Tuning a nanobody against a BON domain-containing protein

A valine on a strand of the target, a BON domain-containing protein from Gemmataceae, offers its backbone to a nanobody for hydrogen bonding, with a helix close by. Every structure here is a model, and every verdict on binding is predicted from it rather than measured.

Target sequence: MSLTESARRPGSRAEETHTAMSTTPPTLSERVLASVTTRTSRRVRDLAVEVGSDRVTLRGRADSYHVKQLALHGAREVVPTLRLDNAIVVG

Starting nanobody: QGQLVESGGGLVQPGGSLRLSCADAGDDSRRNSLAWYRQAPGKERELVARISIVGITYYADFVKGRFTISRDNAKSTLYLQMNSLKPEDTAMYYCARIVFLPGGRAIIGWGQGTRVTVSA

Here is the predicted structure of the unmutated complex.
């Protein structure tokens, strides 16, 4: 008369594996974002990265030109040859 | 990888309406936000509206009240209902797939765009 168990089965789909998010390698945009985030120590507010066919665009706000420059260096580490549009606003 | 394909653009008079669609042919976009961007000639691409997987919406100030973003997850389709169109709404309209990560957001996919022209 064990009442413990019968209810386990319905949750079989609940076992999403820990790899559900890691099925795809990071895109170039994601790699640029990670590099910029590290270089700037997360100091760019509202950071957004786009990688197009002929350029990379960085958007967001920074408190100083130094932080904006660090963002450029972060992007250059990943995409040294594409045109870079550093549209981060200082202020 | 999934491919985003826009449709529904065209020529319309000021004050008119259009409904844009974006078919997301990718296999699984459940963790991504989807968005409409636009780019007028000579201008930078700009966000129009964004919608999360659970339906939370976000609109640029210039379009609030006139446009409505929606998604049908069963059909993997994103929509933009555009009402009260103005000549300044003339642009290529793109759908985009966005991933939010620590530190910011990355746009990881774009459609080819659909052209909207609003002229008298």
């Amino acid at each position: 008369m064990s009442l413990t168990e019968s209810a386990r089965r319905p949750g079989s789909r609940a076992e999403e594996t820990h790899t559900a998010m890691s099925t795809t390698p990071p895109t170039l945009s994601e790699r640029v974002l990670a590099s910029v985030t590290t270089r700037t120590s997360r100091r760019v507010r509202d950071l957004a990265v786009e990688v197009g066919s002929d350029r990379v665009t960085l958007r967001g706000r920074a408190d100083s030109y130094h932080v904006k420059q660090l963002a450029l260096h972060g992007a250059r580490e990943v995409v040294p040859t594409l045109r870079l549009d550093n549209a981060i606003v200082v202020g | 990888q999934g491919q985003l394909v826009e449709s529904g653009g065209g020529l319309v008079q000021p004050g008119g309406s259009l409904r844009l669609s974006c078919a997301d042919a990718g296999d699984d976009s459940r963790r991504n936000s989807l968005a409409w961007y636009r780019q007028a000639p000579g201008k930078e691409r700009e966000l129009v509206a964004r919608i999360s997987i659970v339906g939370i919406t976000y609109y640029a100030d210039f379009v609030k009240g006139r446009f409505t973003i929606s998604r049908d997850n069963a059909k993997s389709t994103l929509y933009l209902q555009m009402n009260s169109l103005k000549p300044e709404d003339t642009a290529m309209y793109y759908c985009a797939r966005i991933v939010f990560l620590p530190g910011g957001r990355a746009i990881i996919g774009w459609g080819q765009g659909t052209r909207v022209t609003v002229s008298a």

Numbering is sequential along each chain and follows no antibody scheme. Initially, the binder's CDR3 loop pairs with the backbone of target V49 through R105 and I107, while its L101 and A106 rest against the helix. Each mutant is built on the reference, the best design so far, and compared with it.

When V99R and I107R are modeled together, the complex is greatly destabilized. Binder V99 only grazes target E30, whereas I107 hydrogen bonds to target S29 and V49. The mutant cannot be placed reliably, and either arginine could be responsible.

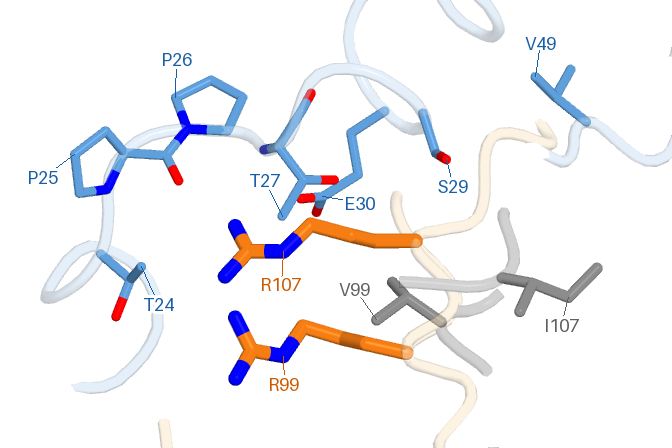
V99R and I107R overlaid on the reference pose, with old side chains gray, new ones orange and target residues, including S29, E30 and V49, blue. Here and below, any dashes link polar atoms that lie close in one sampled model; the text counts only contacts that most of the models share.

The G109Y mutant is predicted to be a worse binder than the reference. The glycine has no lasting target contact, yet tyrosine leaves the binding mode uncertain. The loop may need glycine's small size or flexibility here.

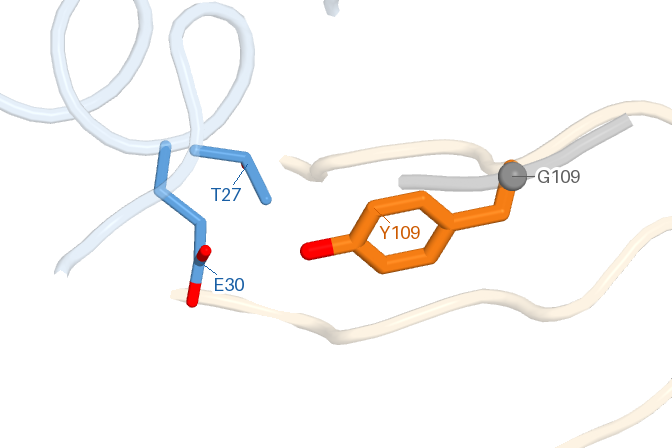
G109Y overlaid on the reference pose, beside target T27 and E30.

Versus the reference, G104D is predicted to bind far worse. The glycine brushes target L33 and L47, and the mutant finds no dependable position. A charged side chain plausibly fits poorly beside these leucines.

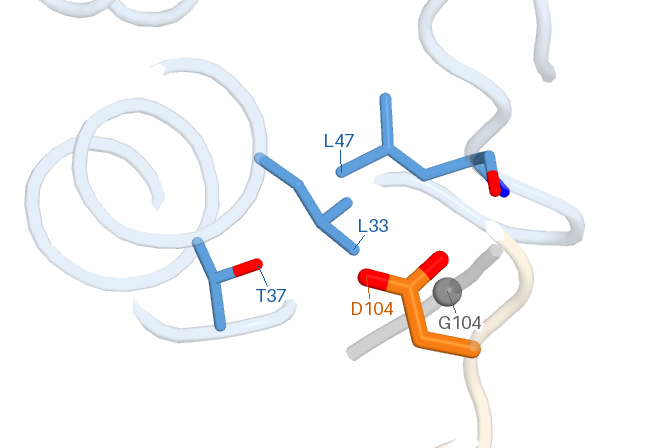
G104D overlaid on the reference pose, near target L33, T37 and L47.

When V54D is modeled, the complex is stabilized. Neither residue at this CDR2 position keeps contact with the target, but binder R30 gains packing against target T24 and a salt bridge to target E30. The benefit therefore seems indirect. V54D joins the reference.

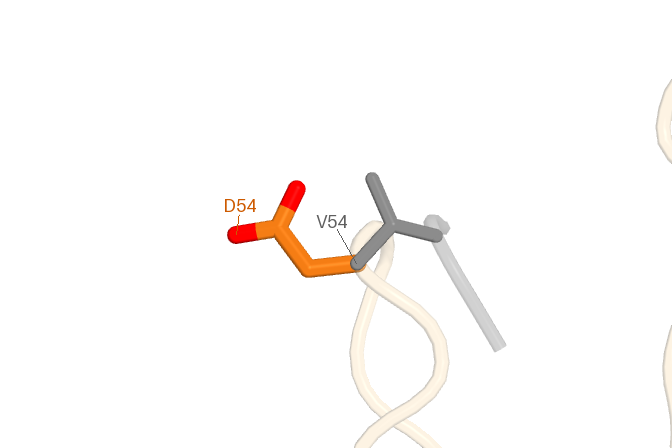
V54D, with no target residue near enough to draw.

The A106M and I107V mutant is predicted to be a far worse binder than the reference. Binder A106 sits against target S29, E30 and L33, and I107 against target E50. No convincing arrangement remains, perhaps because methionine crowds the helix or valine supplies less packing.

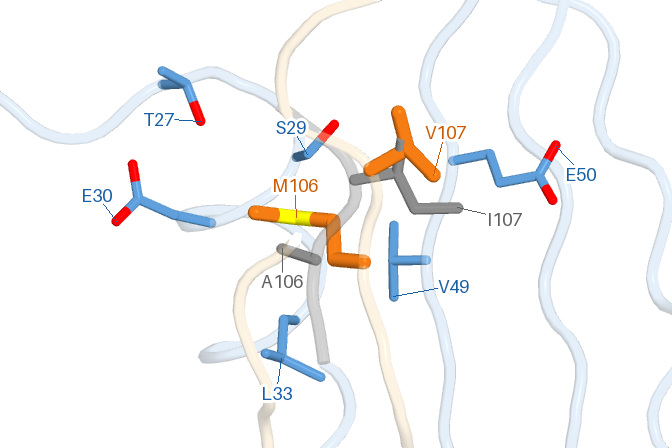
A106M and I107V overlaid on the reference pose, near target S29, E30, L33 and E50.

Compared with the reference, S29F is expected to bind worse. This CDR1 mutation loses a faint contact with target T24. The nanobody shifts, and its R30 leaves target T24 and E30, which may contribute to the decline.

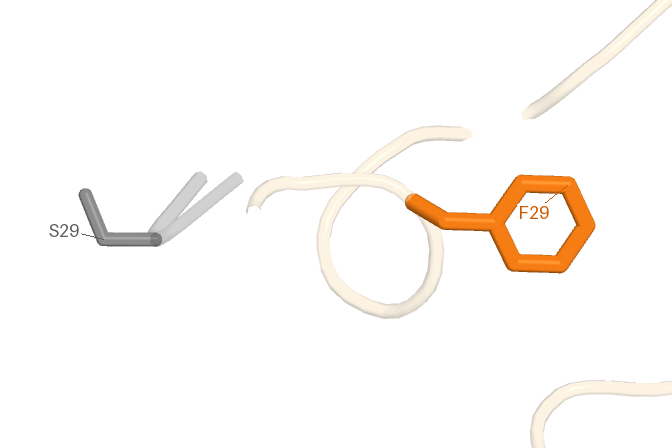
S29F, with the old binder overlaid on the new pose and no target residue within drawing range.

Modeling G104K with I108L strongly destabilizes the complex. Binder G104 lies beside target L33 and L47, and I108 leans on target T27 and E30. The mutant's placement is uncertain. Lysine may lack room, though leucine's different branching could also matter.

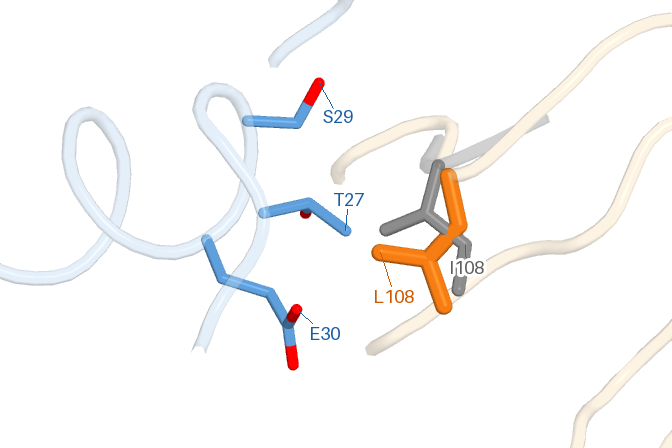
I108L overlaid on the reference pose, beside target T27, S29 and E30.

The R105I and A106F mutant is computed to be a far worse binder than the reference. Binder R105 pairs with the backbone of target L47 and V49, while A106 faces the helix. The mutant has no trustworthy fit. Crowding by phenylalanine is plausible, but the mutations are not tested separately.

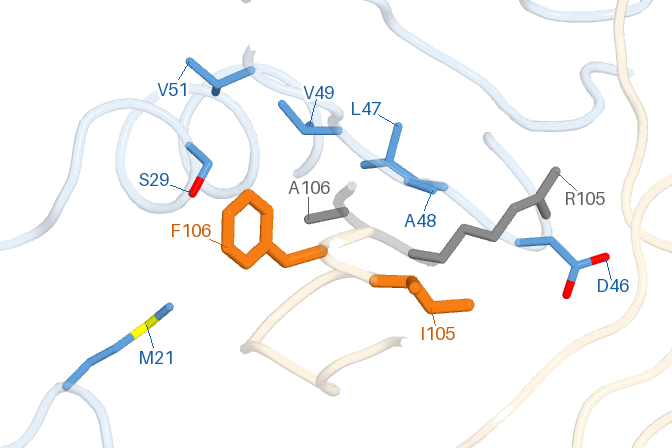
R105I and A106F, with target S29, L47, A48 and V49.

Against the reference, L101V with R105Y is predicted to bind far worse. Binder L101 normally lies against target E30 and L33, so this pair alters residues serving both helix packing and strand pairing. Modeling yields no reliable replacement for that arrangement.

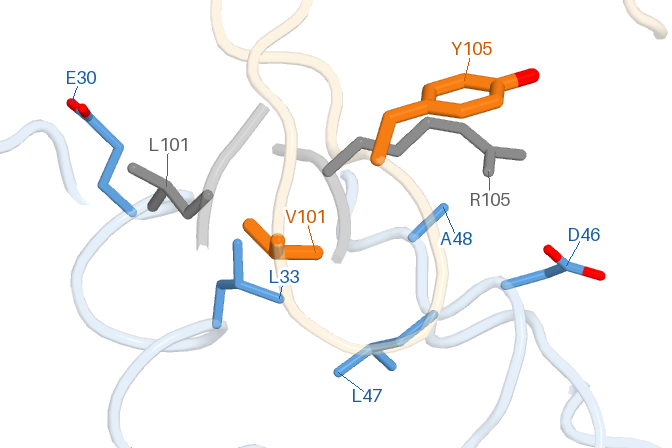
L101V and R105Y overlaid on the reference pose, near target E30, L33, L47 and A48.

When P102G and G104E are modeled, the complex is greatly destabilized. The original residues make only glancing contacts, P102 with target R42 and G104 with target L33 and L47. The mutant's position is unresolved, possibly because removing a rigid proline and moving a flexible glycine reshapes the loop.

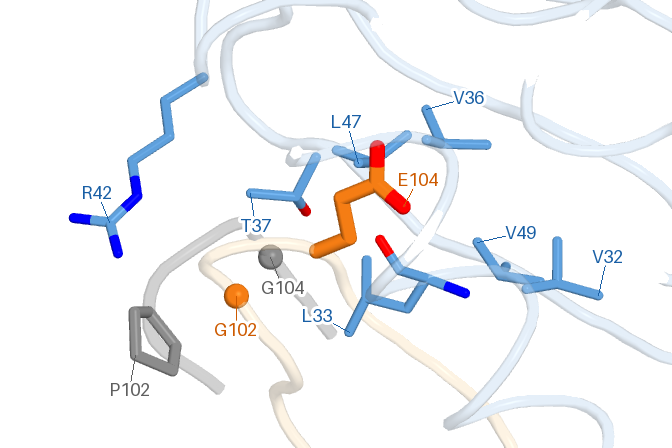
P102G and G104E overlaid on the reference pose, near target L33, R42 and L47.

The L101W mutant is predicted to be a worse binder than the reference. Leucine's packing against target E30 and L33 gives way to marginal contacts with target A34 and T38 in a different pose. The indole ring may be too large for the original spot.

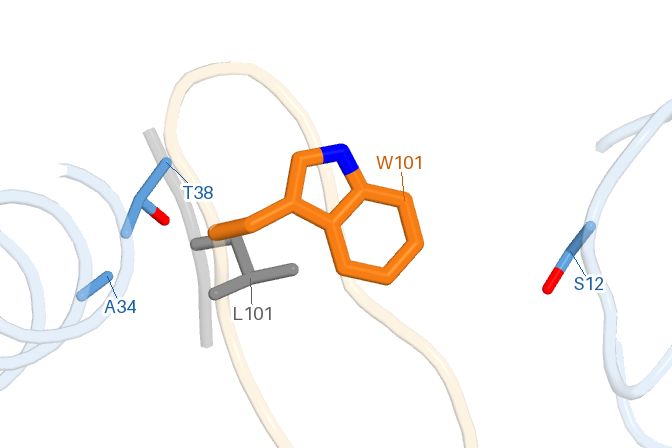
L101W near target A34 and T38, with the old binder overlaid on the new pose.

Versus the reference, L34A with V99E is predicted to bind far better. Binder position 34 has no steady target contact before or after, and position 99 loses its light touch on target E30. The nanobody shifts, bringing its framework E44 against target A87 and its L47 against target D46.

Salt bridges from binder R30 to target E30 and from binder E44 to target R59 disappear, and binder R45 approaches the like-charged R59, so the contacts do not readily explain the gain. The mutations may change how CDR3 sits on the nanobody, but neither can be credited alone. Both enter the reference.

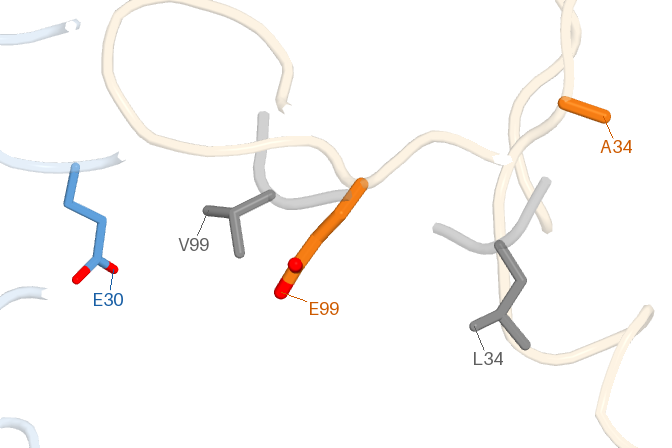
L34A and V99E, with target E30.

When L101I and R105S are modeled, the complex is destabilized. In the new reference, L101 lies against target S29, E30 and L33, and R105 hydrogen bonds to target L47 and V49. The mutant sits differently, with I101 merely skimming target A34 and S105 target T23.

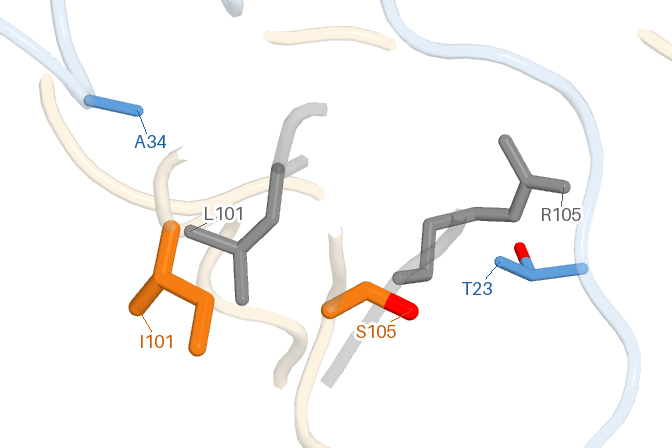
L101I and R105S near target T23 and A34, with the old binder overlaid on the new pose.

The Y58W mutant is predicted to be about as good a binder as the reference. Tyrosine touches and hydrogen bonds to target D46, whereas tryptophan meets target T24 in another pose. A tie reached in a different pose does not show that the rings are interchangeable, and Y58 stays.

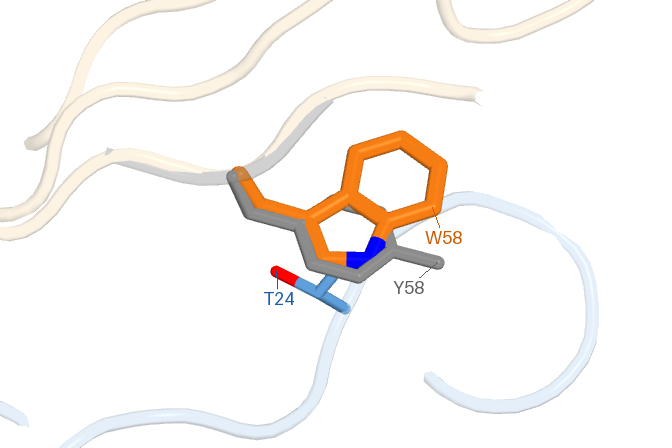
Y58W beside target T24, with the old binder overlaid on the new pose.

Relative to the reference, P102A with I107V is expected to bind far worse. The pose changes, and binder position 102 trades a slight contact with target L33 for packing and a backbone hydrogen bond at target T38. That apparently fails to compensate as position 107 leaves target A48 and V49.

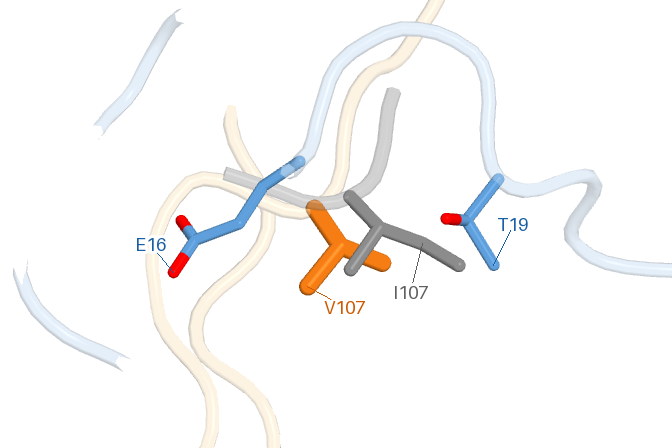
I107V near target E16 and T19, with the old binder overlaid on the new pose.

Modeling L101I with G103L strongly destabilizes the complex. Isoleucine keeps leucine's partners on the helix, while binder position 103 exchanges a backbone hydrogen bond to target T37 for packing against target A34. The lost bond or isoleucine's branching may be costly, but these modest changes leave the size of the loss unexplained.

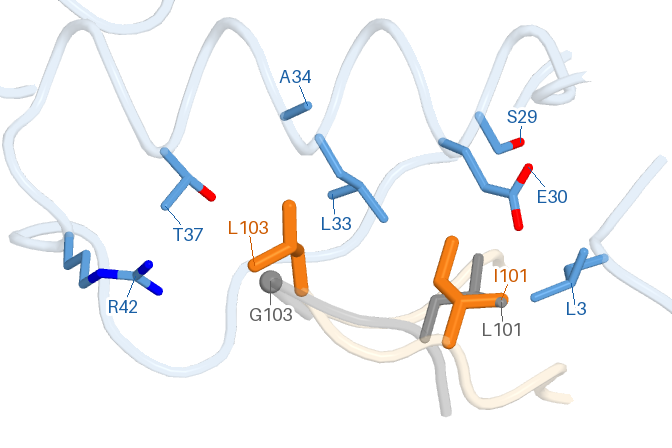
L101I and G103L, with target S29, E30, L33, A34 and T37.

Made on the current reference, L101W gives a far worse predicted binder. Leucine fits against target S29, E30 and L33, whereas tryptophan leaves no well-defined complex, again suggesting too much bulk.

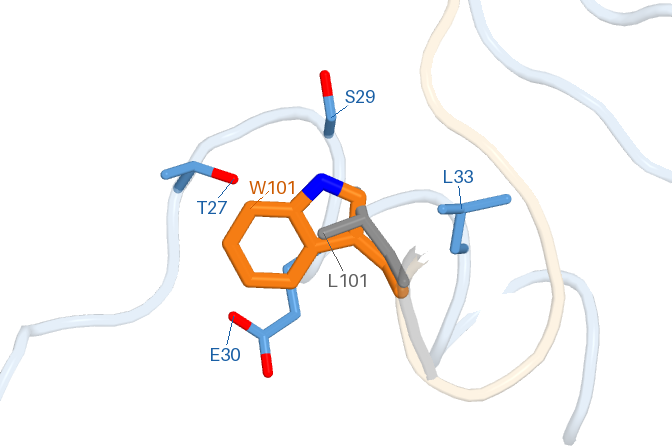
L101W, with target T27, S29, E30 and L33.

Versus the reference, P102D with G103F is predicted to bind about equally well. Binder D102 loses proline's faint contact with target L33. F103 gives up the backbone hydrogen bond but spreads over target L33, A34 and T37, which may offset the loss. Position 103 can thus accept bulk in this pairing, though the reference is unchanged.

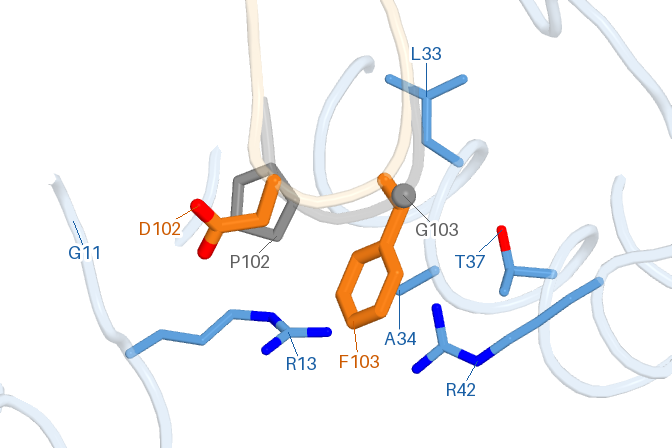
P102D and G103F, with target L33, A34, T37 and R42.

When I107M is modeled, the stability of the complex is essentially unaffected. Isoleucine contacts target A48 and V49, but methionine lies against target A14, E15 and E16 in a different pose. This says little about its fit at the original site, and I107 is retained.

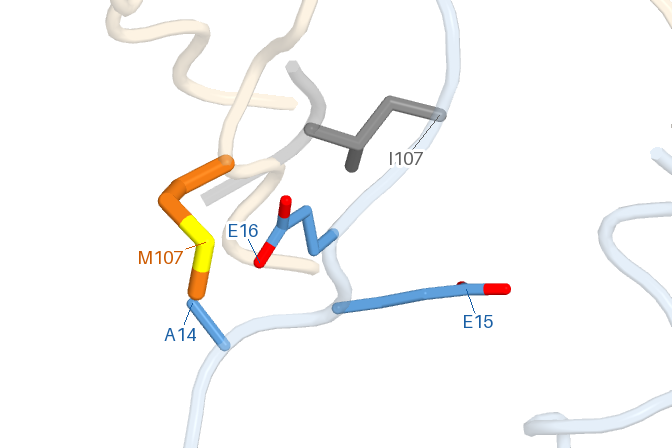
I107M near target A14, E15 and E16, with the old binder overlaid on the new pose.

The best design overall carries L34A, V54D and V99E. Its interface is modeled with confidence, and it is predicted to bind far better than the start.

Final nanobody: QGQLVESGGGLVQPGGSLRLSCADAGDDSRRNSAAWYRQAPGKERELVARISIDGITYYADFVKGRFTISRDNAKSTLYLQMNSLKPEDTAMYYCARIEFLPGGRAIIGWGQGTRVTVSA

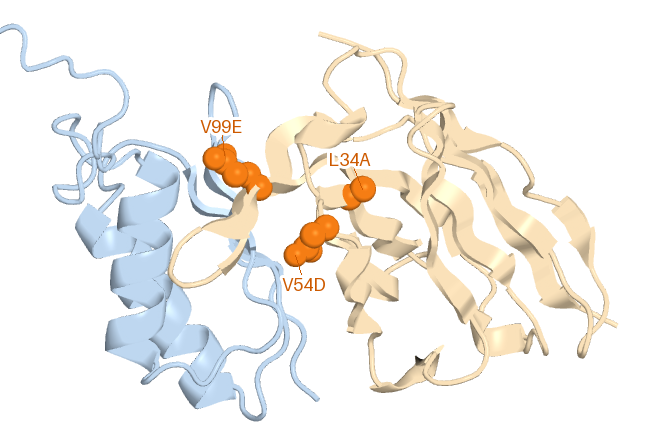
The whole final complex, with the target pale blue, the binder pale orange and side chains that differ from the start as orange spheres.

For this target, the predictions favor a CDR3 that pairs with the backbone of target L47 and V49 while resting against the helix. Binder R105 and I107 provide the pairing, and a medium-sized hydrophobic leucine at 101 covers target S29, E30 and L33. Every mutant that replaces L101, G104, R105 or A106 fares worse, although many carry a second mutation. The safer choice is to keep them, avoiding charged side chains at 104 and extra bulk at 101, 106 and 109.

Outside CDR3, the favored design surrounds target D46 with binder L47, a positive R50 and a hydrogen-bonding Y58. Binder D61 forms a salt bridge with target R45, and the aromatic binder W110 meets target E50 and R59. Behind this surface, the predictions prefer aspartate at binder position 54 and alanine at 34 together with glutamate at 99, even though none of them steadily touches the target.